# Designing a minibinder for a CRM domain-containing protein

A threonine in a lysine-rich loop is the landmark of this site on a CRM domain-containing protein. Nearby lie the target's N-terminus and a positively charged helix.

Target: MIQLSSKERAFLRKLAHNLEPIVRIGKDGIDENVLKSIAEVVKKRELIKVKILQNSSVEIDREMADEIARDTKSVFVDRIGKILIFFKPKTTKDAKITPEFNEFRKSRKNKR

Starting binder: QEEEEYDYETVFNLTYNVVEEVSKKYGGKPTRRMALKVLKKLKKQGLDDDDFYETAEDLADELYANGEAEEYAEEIEEEEFYAELEELESQ

Predicted starting complex, target first:
């Protein structure tokens, strides 16, 4: 469970800016199938947007976001309206977001 | 099926972040030697993105709980550090 600083959250939010939501939560809310989909996609793409549709009864709060992150082995980054942003670091050489995140952290801390 | 070709600089940086957070709980100071020790243990168990953070956290806690942190308290020189990473990648 990686811990994100405010600046790290802002950096990831910036990287997510042009991403399209890839998972949607409708009126059936958050069930096992939705969580499985989020887990699979965030593992592959590292940084994703989840959109809560207008017909959903799901309340958008920190507790819901933390539960989703826990259940999907990812980290809650931020919320922008009905959009939730999640990040899961990827350790393989085909990773695209995680190396940028690590470079940002390295340059800010200046001790790696 | 994708092959496990790991980016060890990325893996190290993620491991270091875990060690840094665990060190705060014990009032200690993270070092690259501690993170390398944890990373070597992670590699022996098999690197797995799904369990990476939980495993790294447990291993880092173990270092402190067992009194091993002092053994790795000394910072590593930059040249030696990159030699260690290269060795891990070649194994």
């Amino acid at each position: 469970m990686i811990q994100l600083s405010s600046k790290e959250r802002a950096f990831l939010r910036k990287l997510a800016h042009n991403l399209e939501p890839i998972v949607r939560i409708g009126k059936d809310g958050i069930d096992e199938n939705v969580l499985k989909s989020i887990a699979e996609v965030v593992k592959k793409r590292e940084l994703i947007k989840v959109k809560i549709l207008q017909n959903s009864s799901v309340e958008i709060d920190r507790e819901m976001a933390d539960e989703i992150a826990r259940d999907t082995k990812s980290v809650f980054v931020d919320r922008i309206g009905k959009i939730l942003i999640f990040f899961k670091p990827k350790t393989t050489k085909d990773a695209k977001i995680t190396p940028e995140f690590n470079e940002f952290r390295k340059s800010r801390k200046n001790k790696r | 099926q994708e092959e496990e070709e790991y980016d060890y600089e990325t893996v190290f940086n993620l491991t270091y972040n875990v060690v840094e957070e665990v060190s705060k709980k014990y009032g200690g100071k993270p070092t690259r030697r501690m993170a390398l020790k944890v990373l070597k243990k992670l590699k022996k168990q098999g690197l797995d993105d799904d369990d990476f953070y939980e495993t790294a956290e447990d291993l880092a806690d173990e270092l402190y709980a067992n009194g091993e942190a002092e053994e790795y308290a000394e910072e590593i020189e930059e040249e030696e550090f990159y030699a260690e990473l290269e060795e891990l990648e070649s194994q």

All structures and binding outcomes here are computed, and none has been tested by experiment. Each candidate is made from, and compared with, the best design so far.

## 1. L14M

Binder Leu14, in helix 1, rests against target Pro89, Thr98 and Asn102. Would dropping L14M from consideration mean missing a better binder?

Prediction: No, it binds about the same and is not kept. Met14 holds Pro89 and trades the other contacts for Thr91, while binder Asp49 loses its hydrogen bonds to Thr91. Gains and losses may cancel.

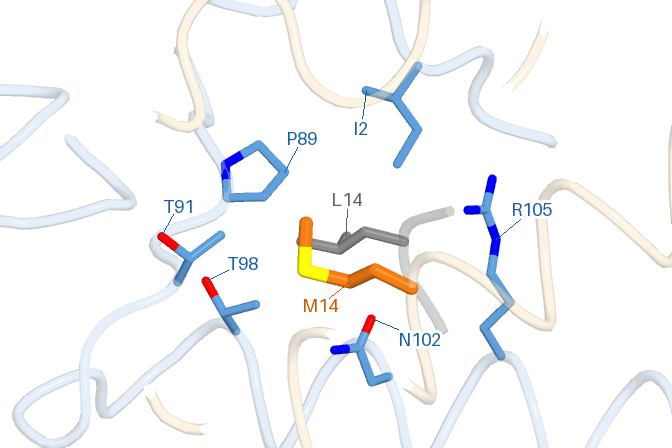
L14M near target Pro89, Thr91, Thr98 and Asn102, with the old side chain gray, the new one orange and target residues blue. Only one of the repeated predictions is pictured each time, with dashes for its possible hydrogen bonds; the description keeps to bonds found in a majority of the models.

## 2. Y53M and F81R

Binder Tyr53, in helix 3, lies against target Met1 and Ile2; Phe81, in helix 5, has no lasting target contact. How would affinity compare with Y53M and F81R together?

Prediction: It is higher, and both changes carry forward. Met53 touches Ile2, Arg81 makes no stable contact, and binder Glu57 gains a hydrogen bond to the Met1 backbone. Binder Glu9 no longer sits near the like-charged target Glu103, though Asp50 loses a salt bridge to target Lys88. Flexible methionine may suit the hydrophobic N-terminus, but neither change can be credited alone.

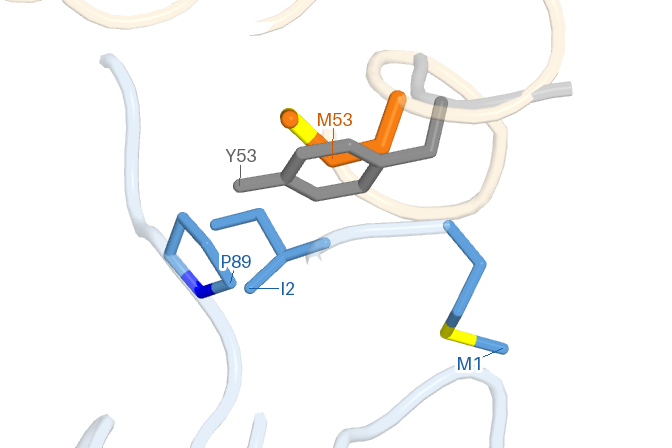
Y53M beside target Met1, Ile2 and Pro89.

## 3. E21Q

Binder Glu21, in helix 1, leans on target Gln3. Does E21Q improve binding?

Prediction: No, binding declines, and Glu21 stays. The candidate has no reliable placement on the target, so contacts cannot explain the decline.

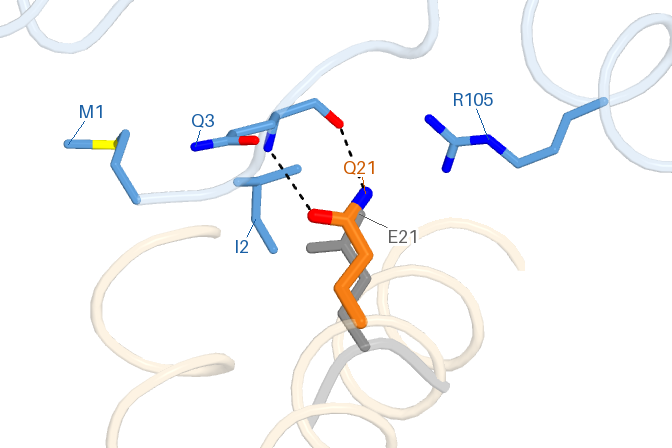
E21Q near target Met1, Ile2, Gln3 and Arg105.

## 4. N17Q

Binder Asn17, in helix 1, sits against target Arg105. Does N17Q hurt binding?

Prediction: Yes, binding suffers, and Asn17 stays. The modelled complex is uncertain; perhaps the longer amide fits less well beside the arginine.

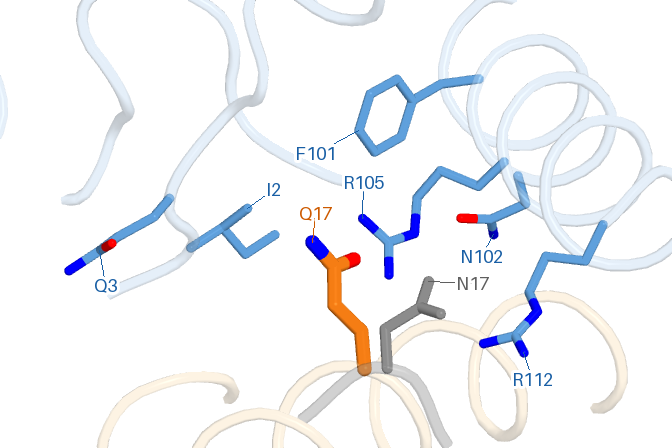
N17Q near target Phe101, Asn102 and Arg105.

## 5. T10H

Binder Thr10, in helix 1, just grazes target Lys90, Thr98, Pro99 and Asn102. Is binding preserved with T10H?

Prediction: No, it is greatly reduced, and Thr10 stays. No dependable binding arrangement emerges. A spot bordered by these residues may have room for threonine but not an imidazole ring.

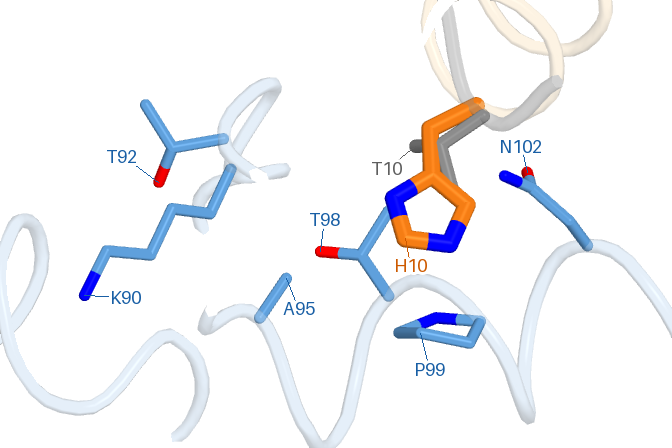
T10H among target Lys90, Thr98, Pro99 and Asn102.

## 6. E4S

Binder Glu4, in the N-terminal loop, has no persistent target contact. Might E4S bind more poorly?

Prediction: Yes, poorer binding is expected, and Glu4 stays. The candidate's position is uncertain. Contacts offer no explanation, though removing a negative charge could weaken attraction to this basic surface.

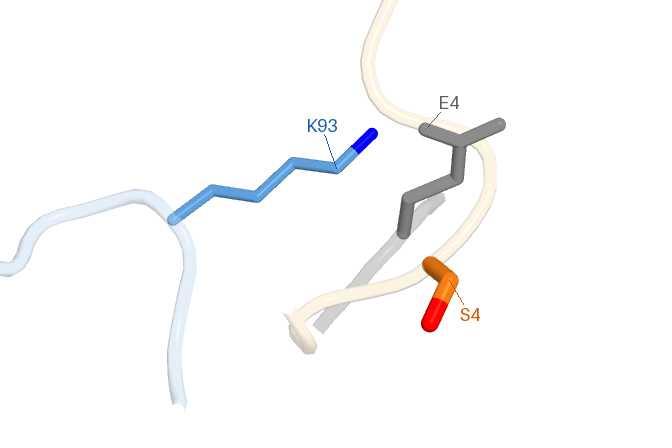
E4S near target Lys93.

## 7. N17A and D51Q

Binder Asn17 touches target Arg105, and Asp51, in the loop before helix 3, forms a salt bridge with target Lys73. Would passing over N17A with D51Q mean missing a better binder?

Prediction: No, binding declines, and neither is kept. Ala17 still touches Arg105, but neutral Gln51 loses hold of the target. The missing salt bridge is a plausible cause, although the changes are not separated.

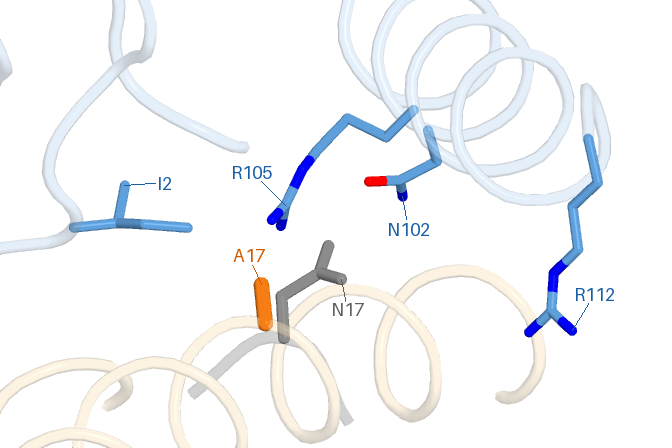
N17A near target Ile2, Asn102 and Arg105.

## 8. E5Q

Binder Glu5, in the N-terminal loop, hydrogen-bonds backbone to backbone with target Lys93. How would affinity compare with E5Q?

Prediction: It is lower, and Glu5 stays. The candidate cannot be placed with confidence. Glutamine could make the same backbone bond, so the lost charge may be what matters.

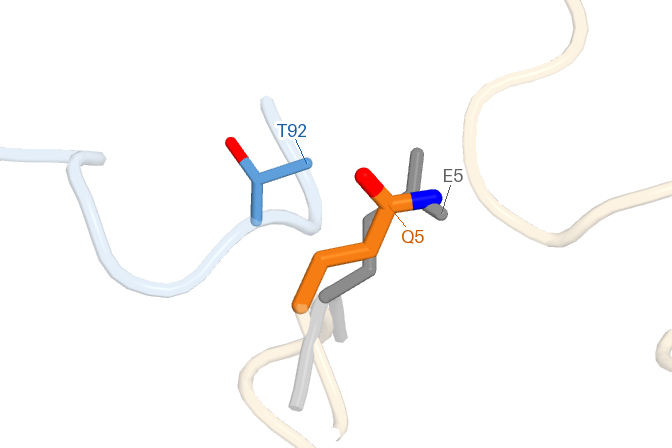
E5Q near target Thr92.

## 9. V11M

Binder Val11, in helix 1, rests on target Thr91. Does V11M improve binding?

Prediction: Yes, greatly, and Met11 carries forward. It still rests on Thr91, while binder Glu21 gains a salt bridge to target Arg105 and Asp49 settles against target Lys90. Binder Asp50 switches its salt bridge from target Lys43 to Lys73, which binder Glu54 releases. The longer, flexible side chain may fill the space by Thr91 better and reseat the interface.

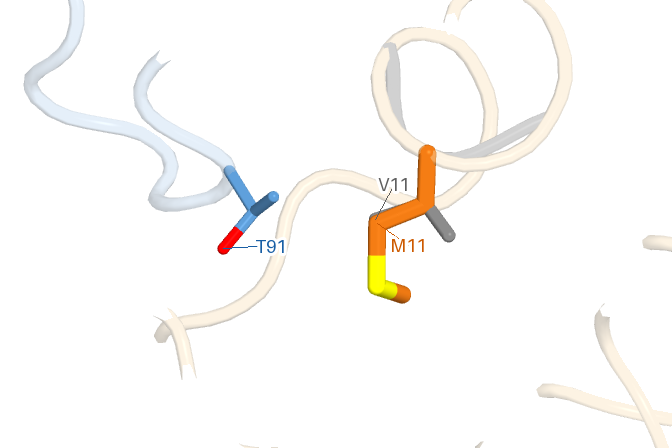
V11M against target Thr91.

## 10. E21Q

With Met11 present, binder Glu21 touches target Gln3 and forms a salt bridge with Arg105. Does E21Q hurt binding in this setting?

Prediction: No, it helps, and Gln21 carries forward. It gives up the salt bridge but lies against Ile2 and Gln3 and hydrogen-bonds to the Gln3 backbone; binder Met53 also reaches target Met1. Unlike a carboxylate, an amide can donate a hydrogen bond. Since this change is predicted to hurt in candidate 3, it probably relies on the seating that Met11 provides.

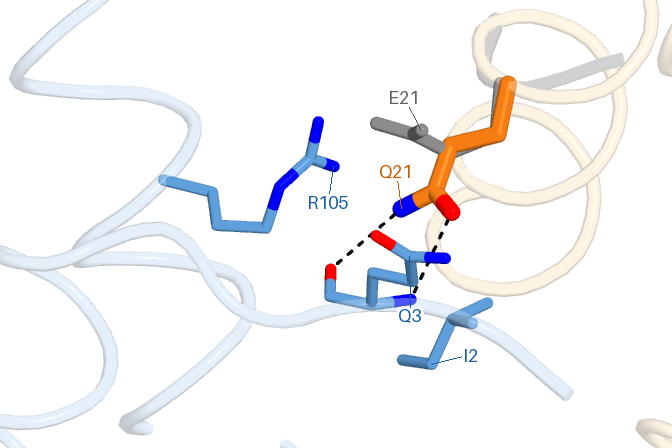
E21Q beside target Ile2, Gln3 and Arg105.

## 11. D7E and D50K

Binder loop residue Asp7 hydrogen-bonds backbone to backbone with target Thr91 and touches Lys93. Binder Asp50, in the loop before helix 3, touches target Lys43, forms salt bridges with Lys73 and Lys88, and bonds to Lys88 through its backbone. Is binding preserved with D7E and D50K?

Prediction: No, it falls sharply, and neither is kept. No trustworthy complex emerges. A lysine among lysines would likely be repelled, but the longer Glu7 could also contribute.

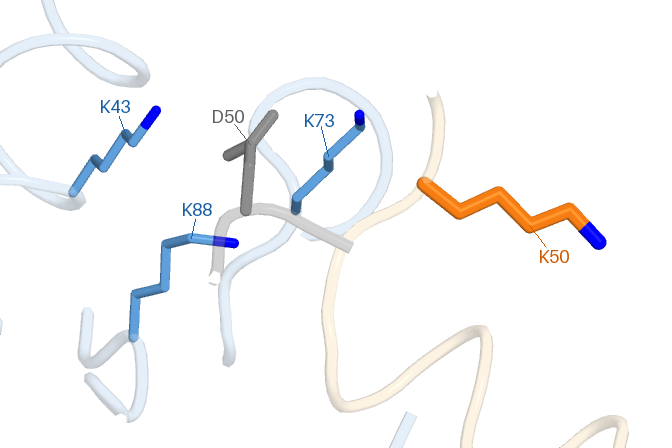
D50K, overlaid on the earlier design's pose, near target Lys43, Lys73 and Lys88.

## 12. E3A and Q21V

Binder Glu3, in the N-terminal loop, has no regular target contact; Gln21 touches target Ile2 and Gln3 and bonds to the Gln3 backbone. Might E3A with Q21V bind more poorly?

Prediction: Yes, poorer binding is expected, and neither is kept. Ala3 also lacks contacts, and Val21 only brushes Gln3. Valine is short and its side chain cannot hydrogen-bond, a likely cost, though losing Glu3's charge may count too.

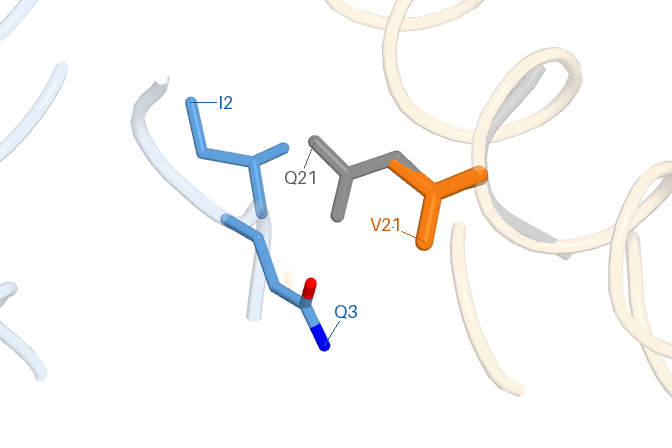
Q21V beside target Ile2 and Gln3.

## 13. D7R

Binder Asp7 bonds to target Thr91 through the backbone and lies against Lys93. Would setting D7R aside mean missing a better binder?

Prediction: No, binding declines steeply, and Asp7 stays. The candidate's placement is unresolved. A bulky positive group beside Lys93 could plausibly disrupt the pairing of the loops.

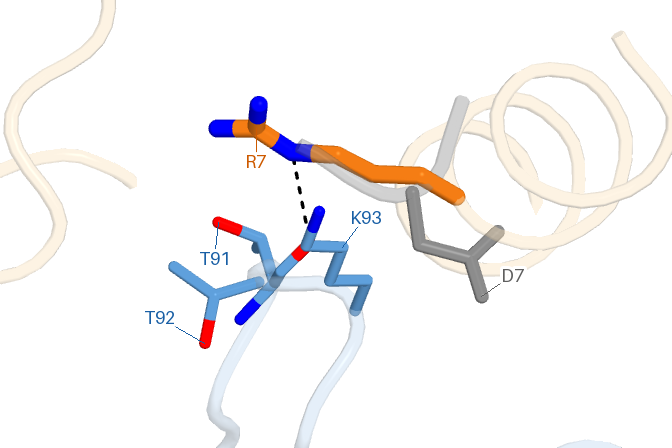
D7R near target Thr91, Thr92 and Lys93.

## 14. Q21G

Binder Gln21 meets target Ile2 and Gln3, with a hydrogen bond to the Gln3 backbone. How would affinity compare with Q21G?

Prediction: It is lower, and Gln21 stays. Gly21 makes no lasting contact, suggesting that the glutamine side chain contributes here. Glycine may also loosen helix 1.

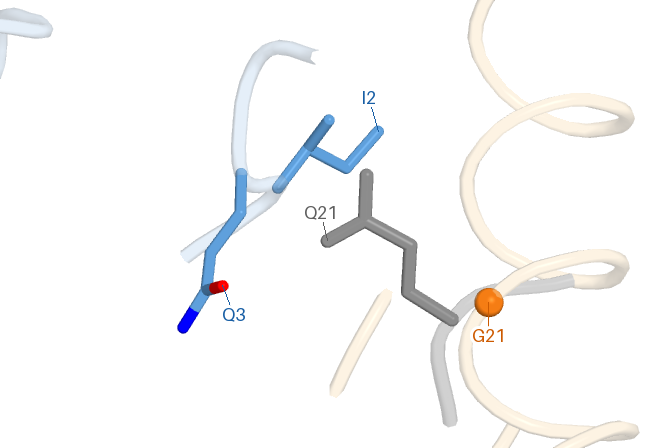
Q21G near target Ile2 and Gln3.

## 15. N13Y

Binder Asn13, in helix 1, touches target Asn102. Does N13Y improve binding?

Prediction: No, binding is on a par, and Asn13 stays. Tyr13 keeps Asn102 and reaches Lys106, but binder Glu9 loses its salt bridge to that lysine. One interaction appears to replace the other.

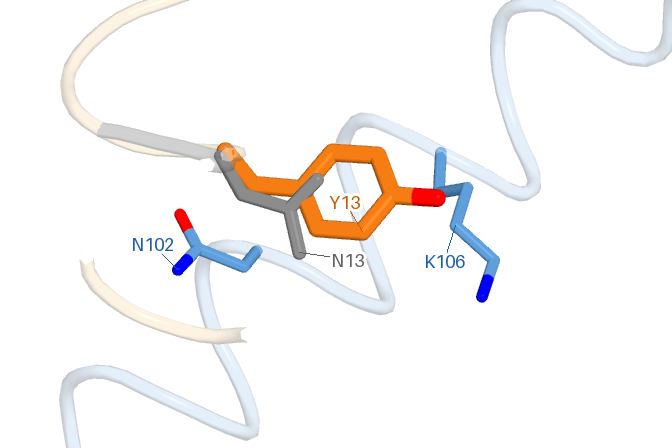
N13Y beside target Asn102 and Lys106.

## 16. D49K

Binder Asp49, in the loop before helix 3, lies against target Lys90 and hydrogen-bonds to Thr91, including its backbone. Does D49K hurt binding?

Prediction: Yes, binding suffers, and Asp49 stays. Lys49 touches only Thr92, and binder Asp50 exchanges its salt bridges with target Lys73 and Lys88 for one with Lys43. Lysine's side chain cannot accept hydrogen bonds as aspartate's does, which probably unsettles this loop.

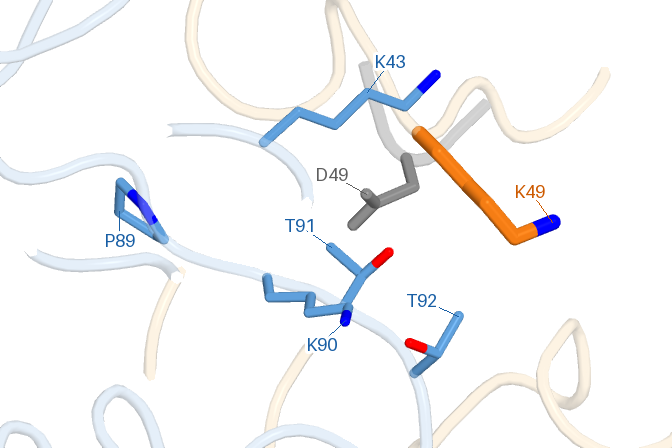
D49K near target Lys43, Lys90, Thr91 and Thr92.

## What the predictions favor

The best design overall is candidate 10, carrying V11M, E21Q, Y53M and F81R. It has a confidently modelled interface and is predicted to bind far better than the start.

Final binder: QEEEEYDYETMFNLTYNVVEQVSKKYGGKPTRRMALKVLKKLKKQGLDDDDFMETAEDLADELYANGEAEEYAEEIEEEERYAELEELESQ

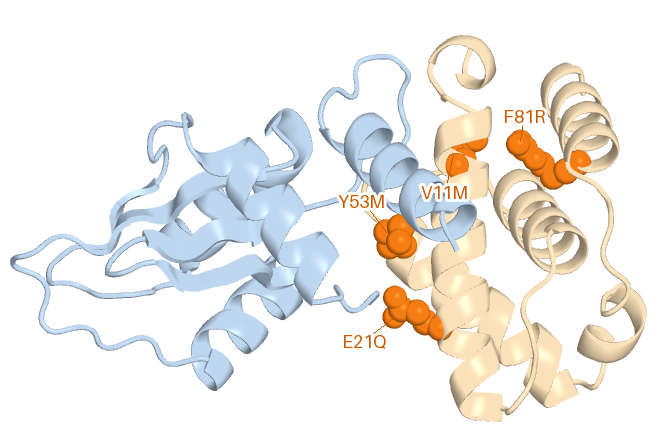
The final complex, with the target pale blue, the binder pale orange and side chains that differ from the start as orange spheres.

The predictions favor a binder built around target Thr91, with binder Met11 packed against it, Asp49 accepting its hydrogen bonds, and the backbones of Glu5 and Asp7 pairing with its loop. Binder position 14 takes leucine or methionine against target Pro89. At the target's N-terminus, they favor glutamine at binder position 21 once Met11 is present, and methionine at 53, tested only alongside Arg81.

The target's basic surface appears to want acidic partners: binder Asp50 and Asp51 face the Lys73 region, Glu9 meets Lys106, and Glu20 joins Asn17 at Arg105. The predictions argue against positive residues at binder positions 7, 49 and probably 50, against removing negative charge at 4 or 5, against enlarging Thr10 or Asn17, and against shortening Gln21.